Biochemist: The target is the peptidoglycan-N-acetylmuramic acid deacetylase PdaA from Bacillus subtilis: VPNEPINWGFKRSVNHQPPDAGKQLNSLIEKYDAFYLGNTKEKTIYLTFDNGYENGYTPKVLDVLKKHRVTGTFFVTGHFVKDQPQLIKRMSDEGHIIGNHSFHHPDLTTKTADQIQDELDSVNEEVYKITGKQDNLYLRPPRGVFSEYVLKETKRLGYQTVFWSVAFVDWKINNQKGKKYAYDHMIKQAHPGAIYLLHTVSRDNAEALDDAITDLKKQGYTFKSIDDLMFEKEMRLPSL

The starting minibinder is: MTRAEYEREVLHAILMKFLGRRLTKPQAKEYDRKLKAAKSIKEQVEIAKEANKEHGLHLDLSVV

Modelled complex:
Amino acid sequence: VPNEPINWGFKRSVNHQPPDAGKQLNSLIEKYDAFYLGNTKEKTIYLTFDNGYENGYTPKVLDVLKKHRVTGTFFVTGHFVKDQPQLIKRMSDEGHIIGNHSFHHPDLTTKTADQIQDELDSVNEEVYKITGKQDNLYLRPPRGVFSEYVLKETKRLGYQTVFWSVAFVDWKINNQKGKKYAYDHMIKQAHPGAIYLLHTVSRDNAEALDDAITDLKKQGYTFKSIDDLMFEKEMRLPSL
Amino acid sequence: MTRAEYEREVLHAILMKFLGRRLTKPQAKEYDRKLKAAKSIKEQVEIAKEANKEHGLHLDLSVV
């Protein structure tokens, strides 16, 4: 299968409608059970975070999630796990999902099958040393870069790839655009089944999240985990 | 096997996939045994609710 690199991307939501990545991308990711939208039949939001390093704000994000009783998914790198074992433990103890963001955050399209396996399994090993809990097999490819080859190989290894349908510039810590910018994008891009990609290195995200969750709930959204999404799908599929 | 037995086996497997994987291995083994011994879907749901409460999990069981 091809290994041509693809950057995950889509035209952002307009009028609170789920984005559509287009026929070609949709067919490709569906072939390997990857997804970027949850249950689009209901006003349900799934919060996810990519954690490559700690900038001091993950505790505030966790406090906000606890306040609102929202389960998040944290896609962590090997560096984050080794640097912040106490945050990994807290995520686990508070019932959050710890997903896989590869060990070294490489472009996976440049790696052999064995190197891909090492990158992913090493994260799970380090998380297990801290939590004692079984592996989480949700994956988000580092840099948002993948290929059909990467999707095939990661699926063969038992991982399920999770993209996103809400994103905005929040990772540039030297050029943060303010709490209001973060809040406005969290609200403006909301749609049924939205999977948010946020970064906890962003002070603006940490400060805006409390108000955003409050107001999205007032607009009729509920917040569910990726486990809820996948559990619902399993309960609706015939097992025969 | 009966339809009721089949449905319990399917739910048992699904619950272990989504709750058991959020537990330590000894905890997961305990719930595996409880779910296997359950005599009804209702009993399986109650066991899953117990796991949520006792272990700080949040799986939405309303869809069962």

Structural biologist: The complexes are modeled and the binding outcomes predicted from them, not measured.

Biochemist: What do Y6L and F18N, in the binder's first helix, do?

Structural biologist: They are expected to reduce affinity, so the starting design remains the parent sequence. Phe18 lies against target Asp227, Met230, Phe231 and Glu234, whereas Asn18 only touches Phe231 and hydrogen-bonds to Glu234. Leu6 loses tyrosine's hydrogen bond to the target's Leu240 backbone. Either missing ring could matter.

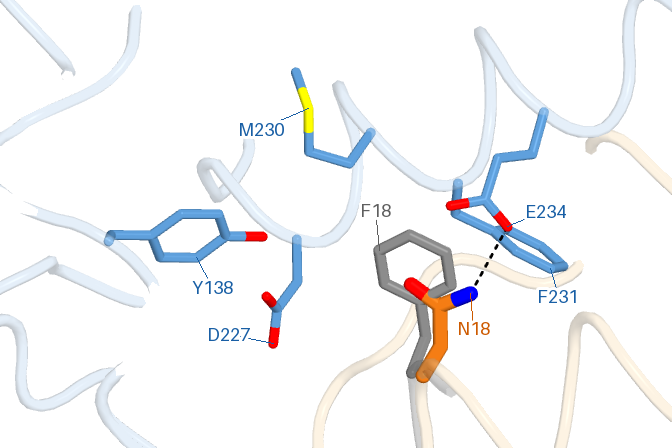
F18N near target Phe231 and Glu234, with the old side chain gray, the new orange and target residues blue. Here and below, any dashes link polar atoms that lie close in one sampled model; the description keeps to bonds found in a majority of the models.

Biochemist: And R22V with T24Q, in the following loop?

Structural biologist: Predicted binding diminishes sharply. Valine cannot reproduce Arg22's salt bridge to target Asp227, while Thr24 only grazes the target. The lost charge is a plausible cause, but the mutant cannot be placed reliably.

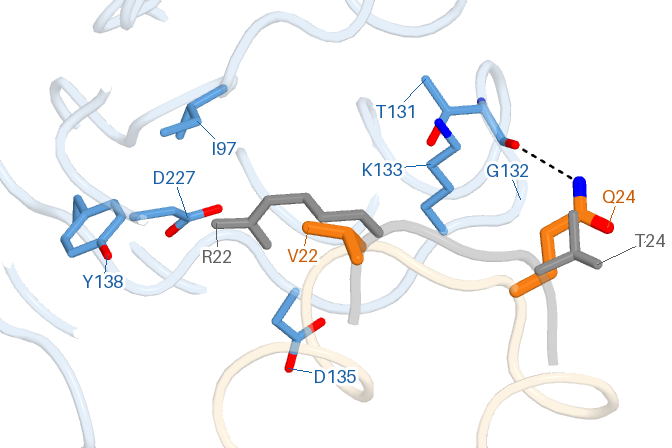
R22V and T24Q with target Lys133 and Asp227.

Biochemist: What about D60K and V63S, in the binder's tail?

Structural biologist: These are expected to reduce affinity. Lys60 keeps a backbone hydrogen bond to target Asp228 but gives up the salt bridge to Lys224. Small, polar Ser63 scarcely reaches target Phe231 and Glu232, where valine rests.

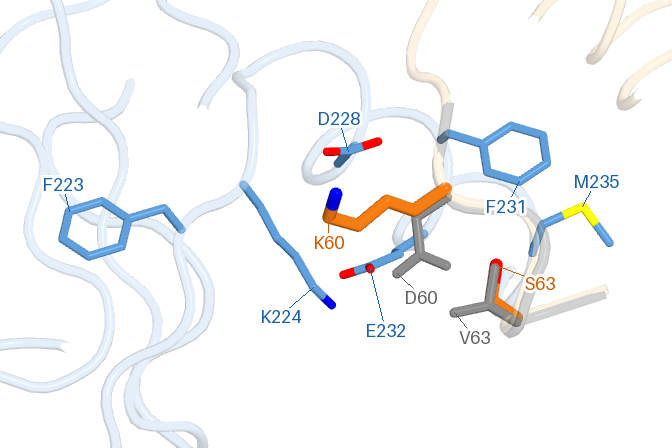
D60K and V63S with target Lys224, Asp228 and Phe231.

Biochemist: How do K17R in helix 1 and Y31L in helix 2 fare?

Structural biologist: Predicted affinity is essentially unchanged, and neither is kept. Arginine preserves lysine's positive charge and its salt bridge to target Glu234. Binder position 31 makes no lasting contact either way.

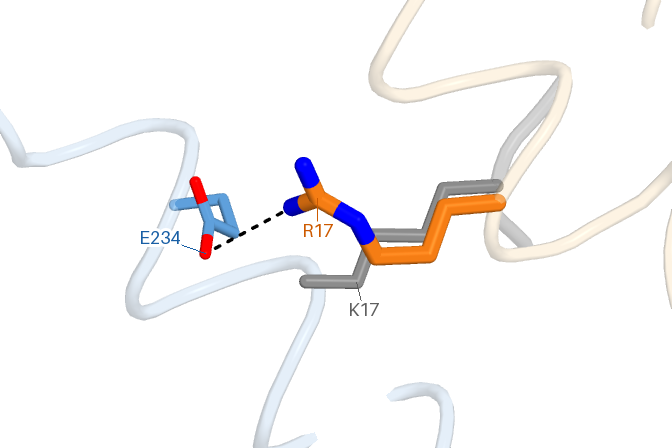
K17R beside target Glu234.

Biochemist: The next step puts L57I and V63P in the tail.

Structural biologist: It is predicted to boost binding, and both mutations enter the parent sequence. Pro63 retains valine's contacts with target Phe231 and Glu232 and adds Met235; its rigid ring may also steady the tail. Ile57 has no stable target contact, though an indirect contribution is possible.

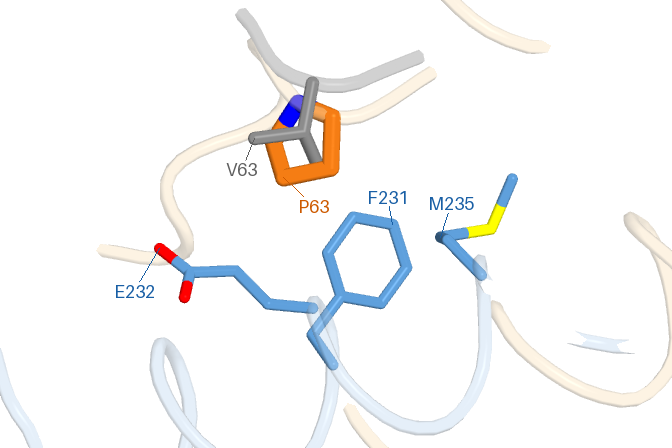
V63P with target Phe231, Glu232 and Met235.

Biochemist: What follows from R22L, with K25Y in helix 2?

Structural biologist: Expected affinity is greatly reduced, and no dependable binding mode emerges. Lys25 merely brushes target Tyr128, so I suspect the loss of Arg22, whose pairing with target Asp227 a neutral leucine cannot replace.

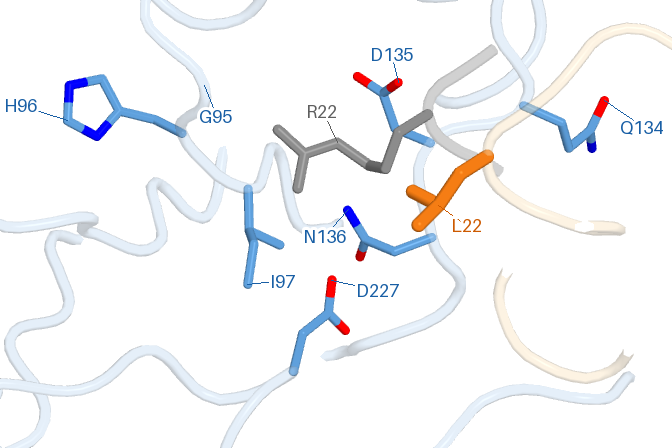
R22L with target Asn136 and Asp227.

Biochemist: Suppose K17R comes with P63G.

Structural biologist: That is predicted to diminish binding. Arg17 still pairs with target Glu234, but Gly63, lacking a side chain, lets go of target Phe231, Glu232 and Met235. Since K17R appears tolerated alongside Y31L, glycine is the likelier cause.

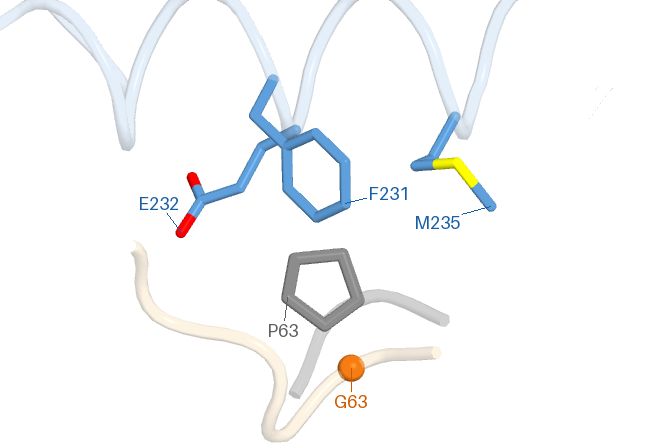
P63G with target Phe231, Glu232 and Met235.

Biochemist: And P26E in helix 2, with G56N in the tail?

Structural biologist: They are expected to enhance affinity, and both carry forward. Where Gly56 only skims target Gly95, the Asn56 amide hydrogen-bonds to the target's Asp93 backbone. That may explain the gain, as binder position 26 has no steady contact, but the mutations are not separated here.

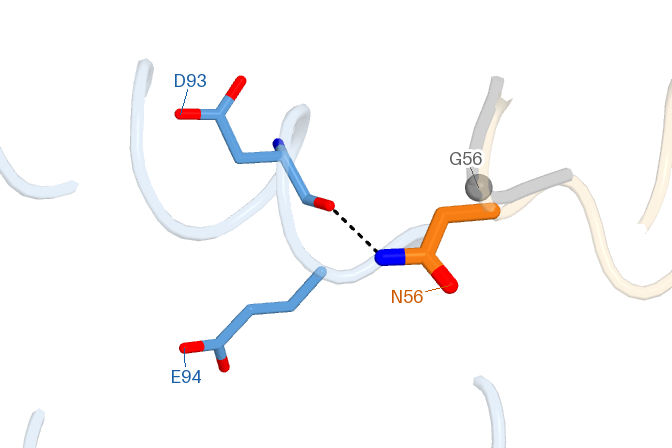
G56N beside target Asp93 and Glu94.

Biochemist: What if N56G and P63V restore those starting residues?

Structural biologist: Predicted binding diminishes. Val63 touches the same target residues as proline, but the hydrogen bond to target Asp93 disappears, as does that between binder His58 and target Thr71. This fits a useful role for Asn56.

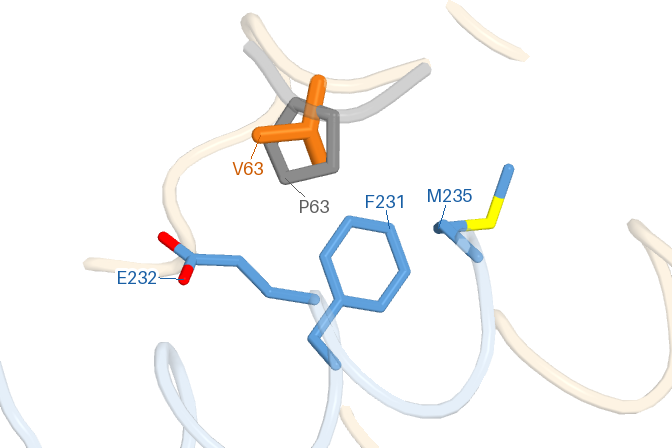
P63V with target Phe231, Glu232 and Met235.

Biochemist: How about lysines in the tail, H58K and V64K?

Structural biologist: The pair is expected to reduce affinity substantially. Lys58 loses histidine's hydrogen bond to target Thr71. Lys64 leaves the target's hydrophobic Phe231 and Met235 for a salt bridge with its Glu42, but also approaches its Lys224, which probably repels it.

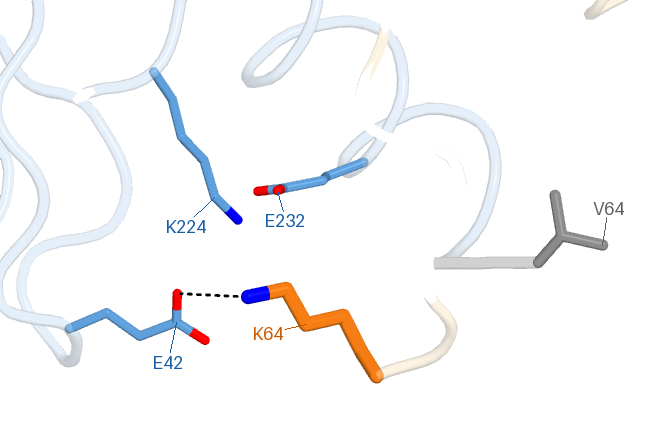
V64K near target Glu42 and Lys224, with the old binder overlaid on the new pose.

Biochemist: And E9A in helix 1, together with P63V?

Structural biologist: This step is predicted to diminish binding. The mutated residues' contacts do not explain why: binder position 9 has no steady partner, and Val63 keeps proline's. Elsewhere, binder Arg21 and Asp60 lose some packing.

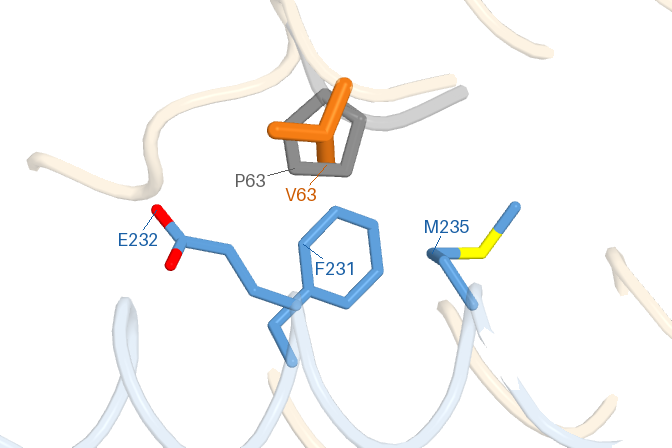
P63V beside target Phe231, Glu232 and Met235.

Biochemist: What do R3E and H12A do in helix 1?

Structural biologist: They are predicted to boost binding and join the parent sequence. Neither position consistently touches the target, before or after, so the contacts leave this gain unexplained.

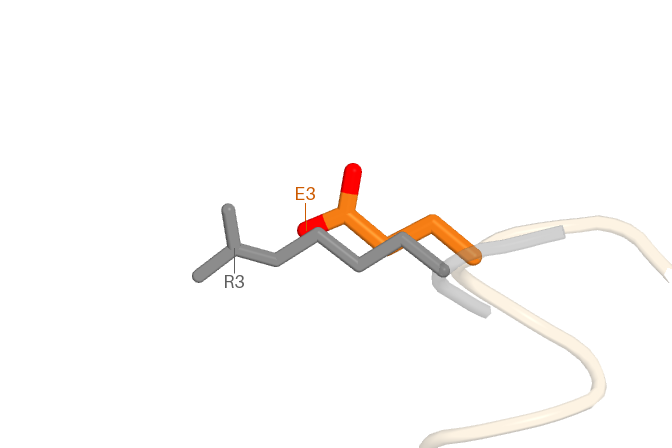
R3E, with no target residue near enough to draw.

Biochemist: Now K42P, in helix 3, with P63V?

Structural biologist: Expected affinity holds about level, and the parent sequence stays. Binder position 42 has no stable contact. Val63 loses target Met235 while binder Val64 picks it up, perhaps compensating, so proline's advantage seems to depend on context.

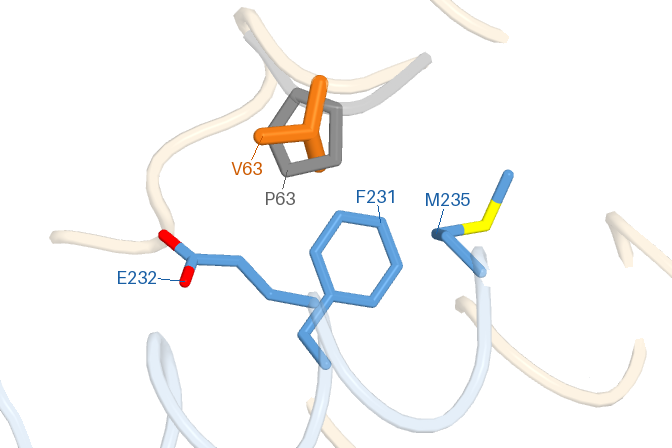
P63V near target Phe231, Glu232 and Met235.

Biochemist: What happens with F18Y and T24Q?

Structural biologist: Predicted binding barely changes, and neither is adopted. Tyr18 keeps the ring's contacts, reaches target Leu137 and hydrogen-bonds to Glu234. Gln24 bonds to the target's Thr131 backbone, while binder Arg22 loses its bond to target Gly95. New hydrogen bonds need not help, since polar groups must shed water to form them.

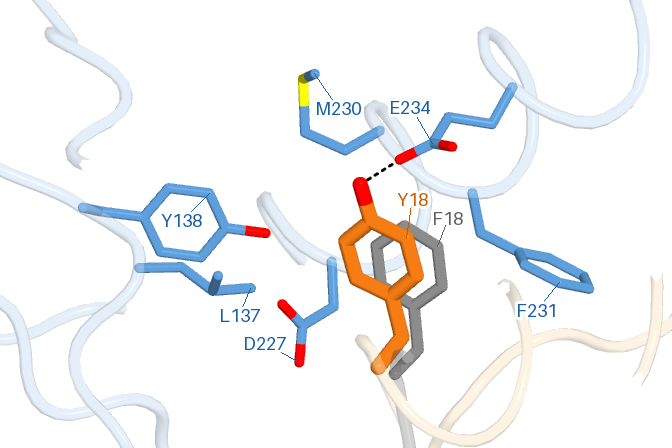
F18Y with target Leu137, Phe231 and Glu234.

Biochemist: And aromatics in the loops, R21Y and D60W?

Structural biologist: They are expected to reduce affinity markedly. Both rings find packing partners, but the salt bridges from Arg21 to target Asp227 and from Asp60 to target Lys224 vanish. Binder Arg22 also loses Asp227. Added bulk apparently cannot replace those charge pairs.

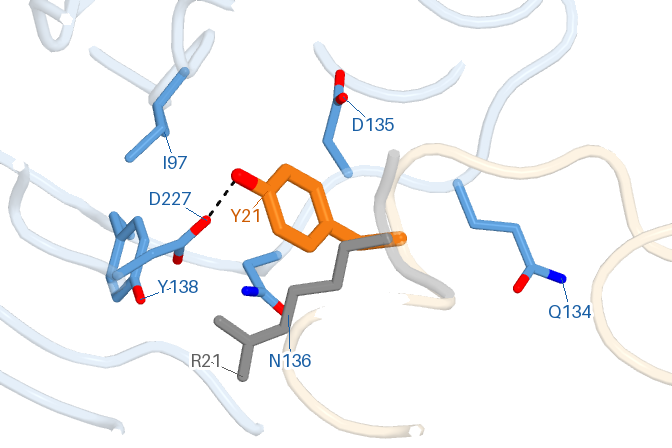
R21Y with target Gln134, Asp135 and Asp227.

Biochemist: What about F18K with P63M?

Structural biologist: Predicted binding diminishes steeply, leaving no trustworthy pose. Lysine puts a flexible, charged chain where the binder's flat ring meets target Met230 and Phe231, probably a poor match, although losing Pro63 may contribute.

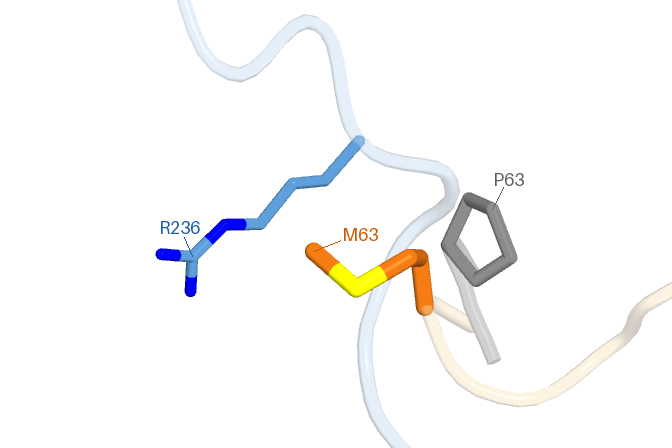
P63M near target Arg236, with the old binder overlaid on the new pose.

Biochemist: And F18M with P63L?

Structural biologist: These are also expected to reduce affinity greatly. Met18 loses target Glu234, and Leu63 keeps only target Glu232, leaving Phe231 and Met235. Hydrophobicity alone seems insufficient; shape probably matters at one or both positions.

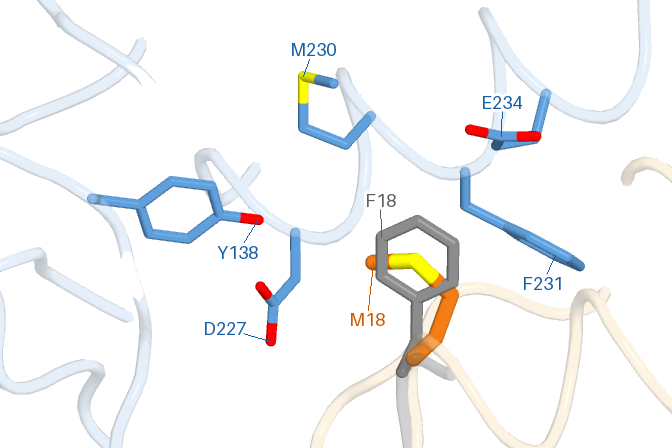
F18M with target Met230, Phe231 and Glu234.

Biochemist: How does F18R with P63V fare?

Structural biologist: It is predicted to diminish binding severely. The binder sits differently, with Arg18 hydrogen-bonding to target Gln160 and Val63 just grazing target Leu237. Other steps containing P63V cost less or nothing, which points toward the arginine.

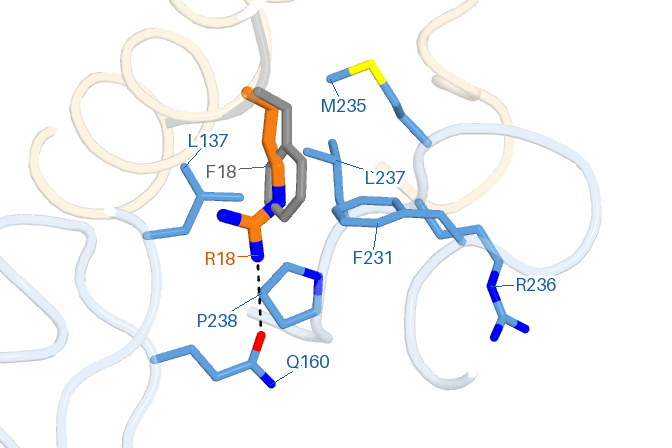
F18R near target Gln160, Phe231 and Met235, with the old binder overlaid on the new pose.

Biochemist: What do R22E and V64E do in the loops?

Structural biologist: Expected affinity is sharply reduced, and the binder's placement becomes uncertain. In the parent sequence, Arg22 engages target Asp227 and the Gly95 backbone, while Val64 rests on target Phe231. Glutamate would plausibly repel the aspartate and suit the hydrophobic ring poorly.

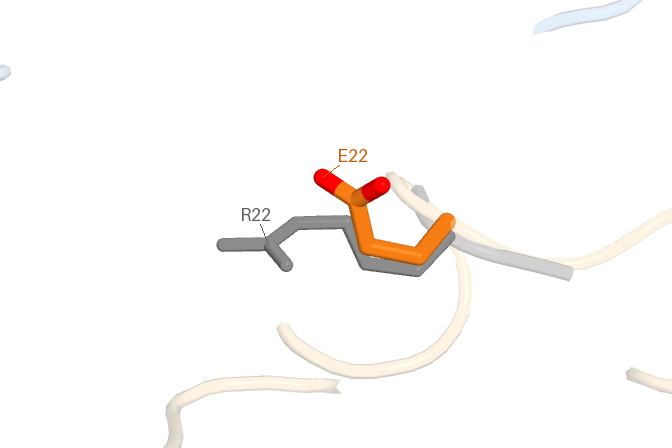
R22E, with the old binder overlaid on the new pose and no target residue near enough to draw.

Biochemist: Which design comes out best overall?

Structural biologist: The one carrying R3E, H12A, P26E, G56N, L57I and V63P, which together are expected to enhance affinity greatly over the start, with a confidently modeled interface: MTEAEYEREVLAAILMKFLGRRLTKEQAKEYDRKLKAAKSIKEQVEIAKEANKEHNIHLDLSPV

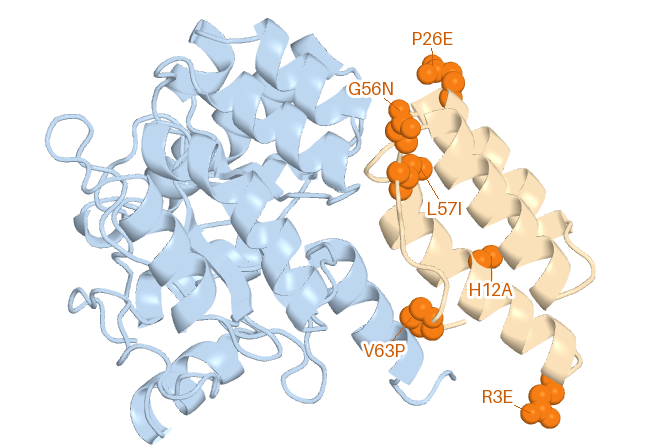
The final complex, with the target pale blue, the binder pale orange and side chains differing from the start as orange spheres.

Biochemist: So what does this target want from a binder?

Structural biologist: The predictions favor a hydrophobic cover over the target helix bearing Phe231 and Met235, supplied by binder Leu11, Ile14, Leu15, Phe18, Leu59, Leu61, Pro63 and Val64. Position 18 appears to need an aromatic ring, and proline is the safest choice at 63, with valine sometimes comparable.

Around that patch, they favor complementary charges: binder Arg21 and Arg22 against target Asp227, lysine or arginine at 17 against target Glu234, and binder Asp60 against target Lys224. Binder Asn56 and His58 add hydrogen bonds to the target's Asp93 backbone and Thr71.

Because the mutations come in pairs, individual roles remain inferences. Still, the predictions argue against charges at binder positions 18 and 64, glycine or serine at 63, and trading the salt bridges for hydrophobic or oppositely charged side chains.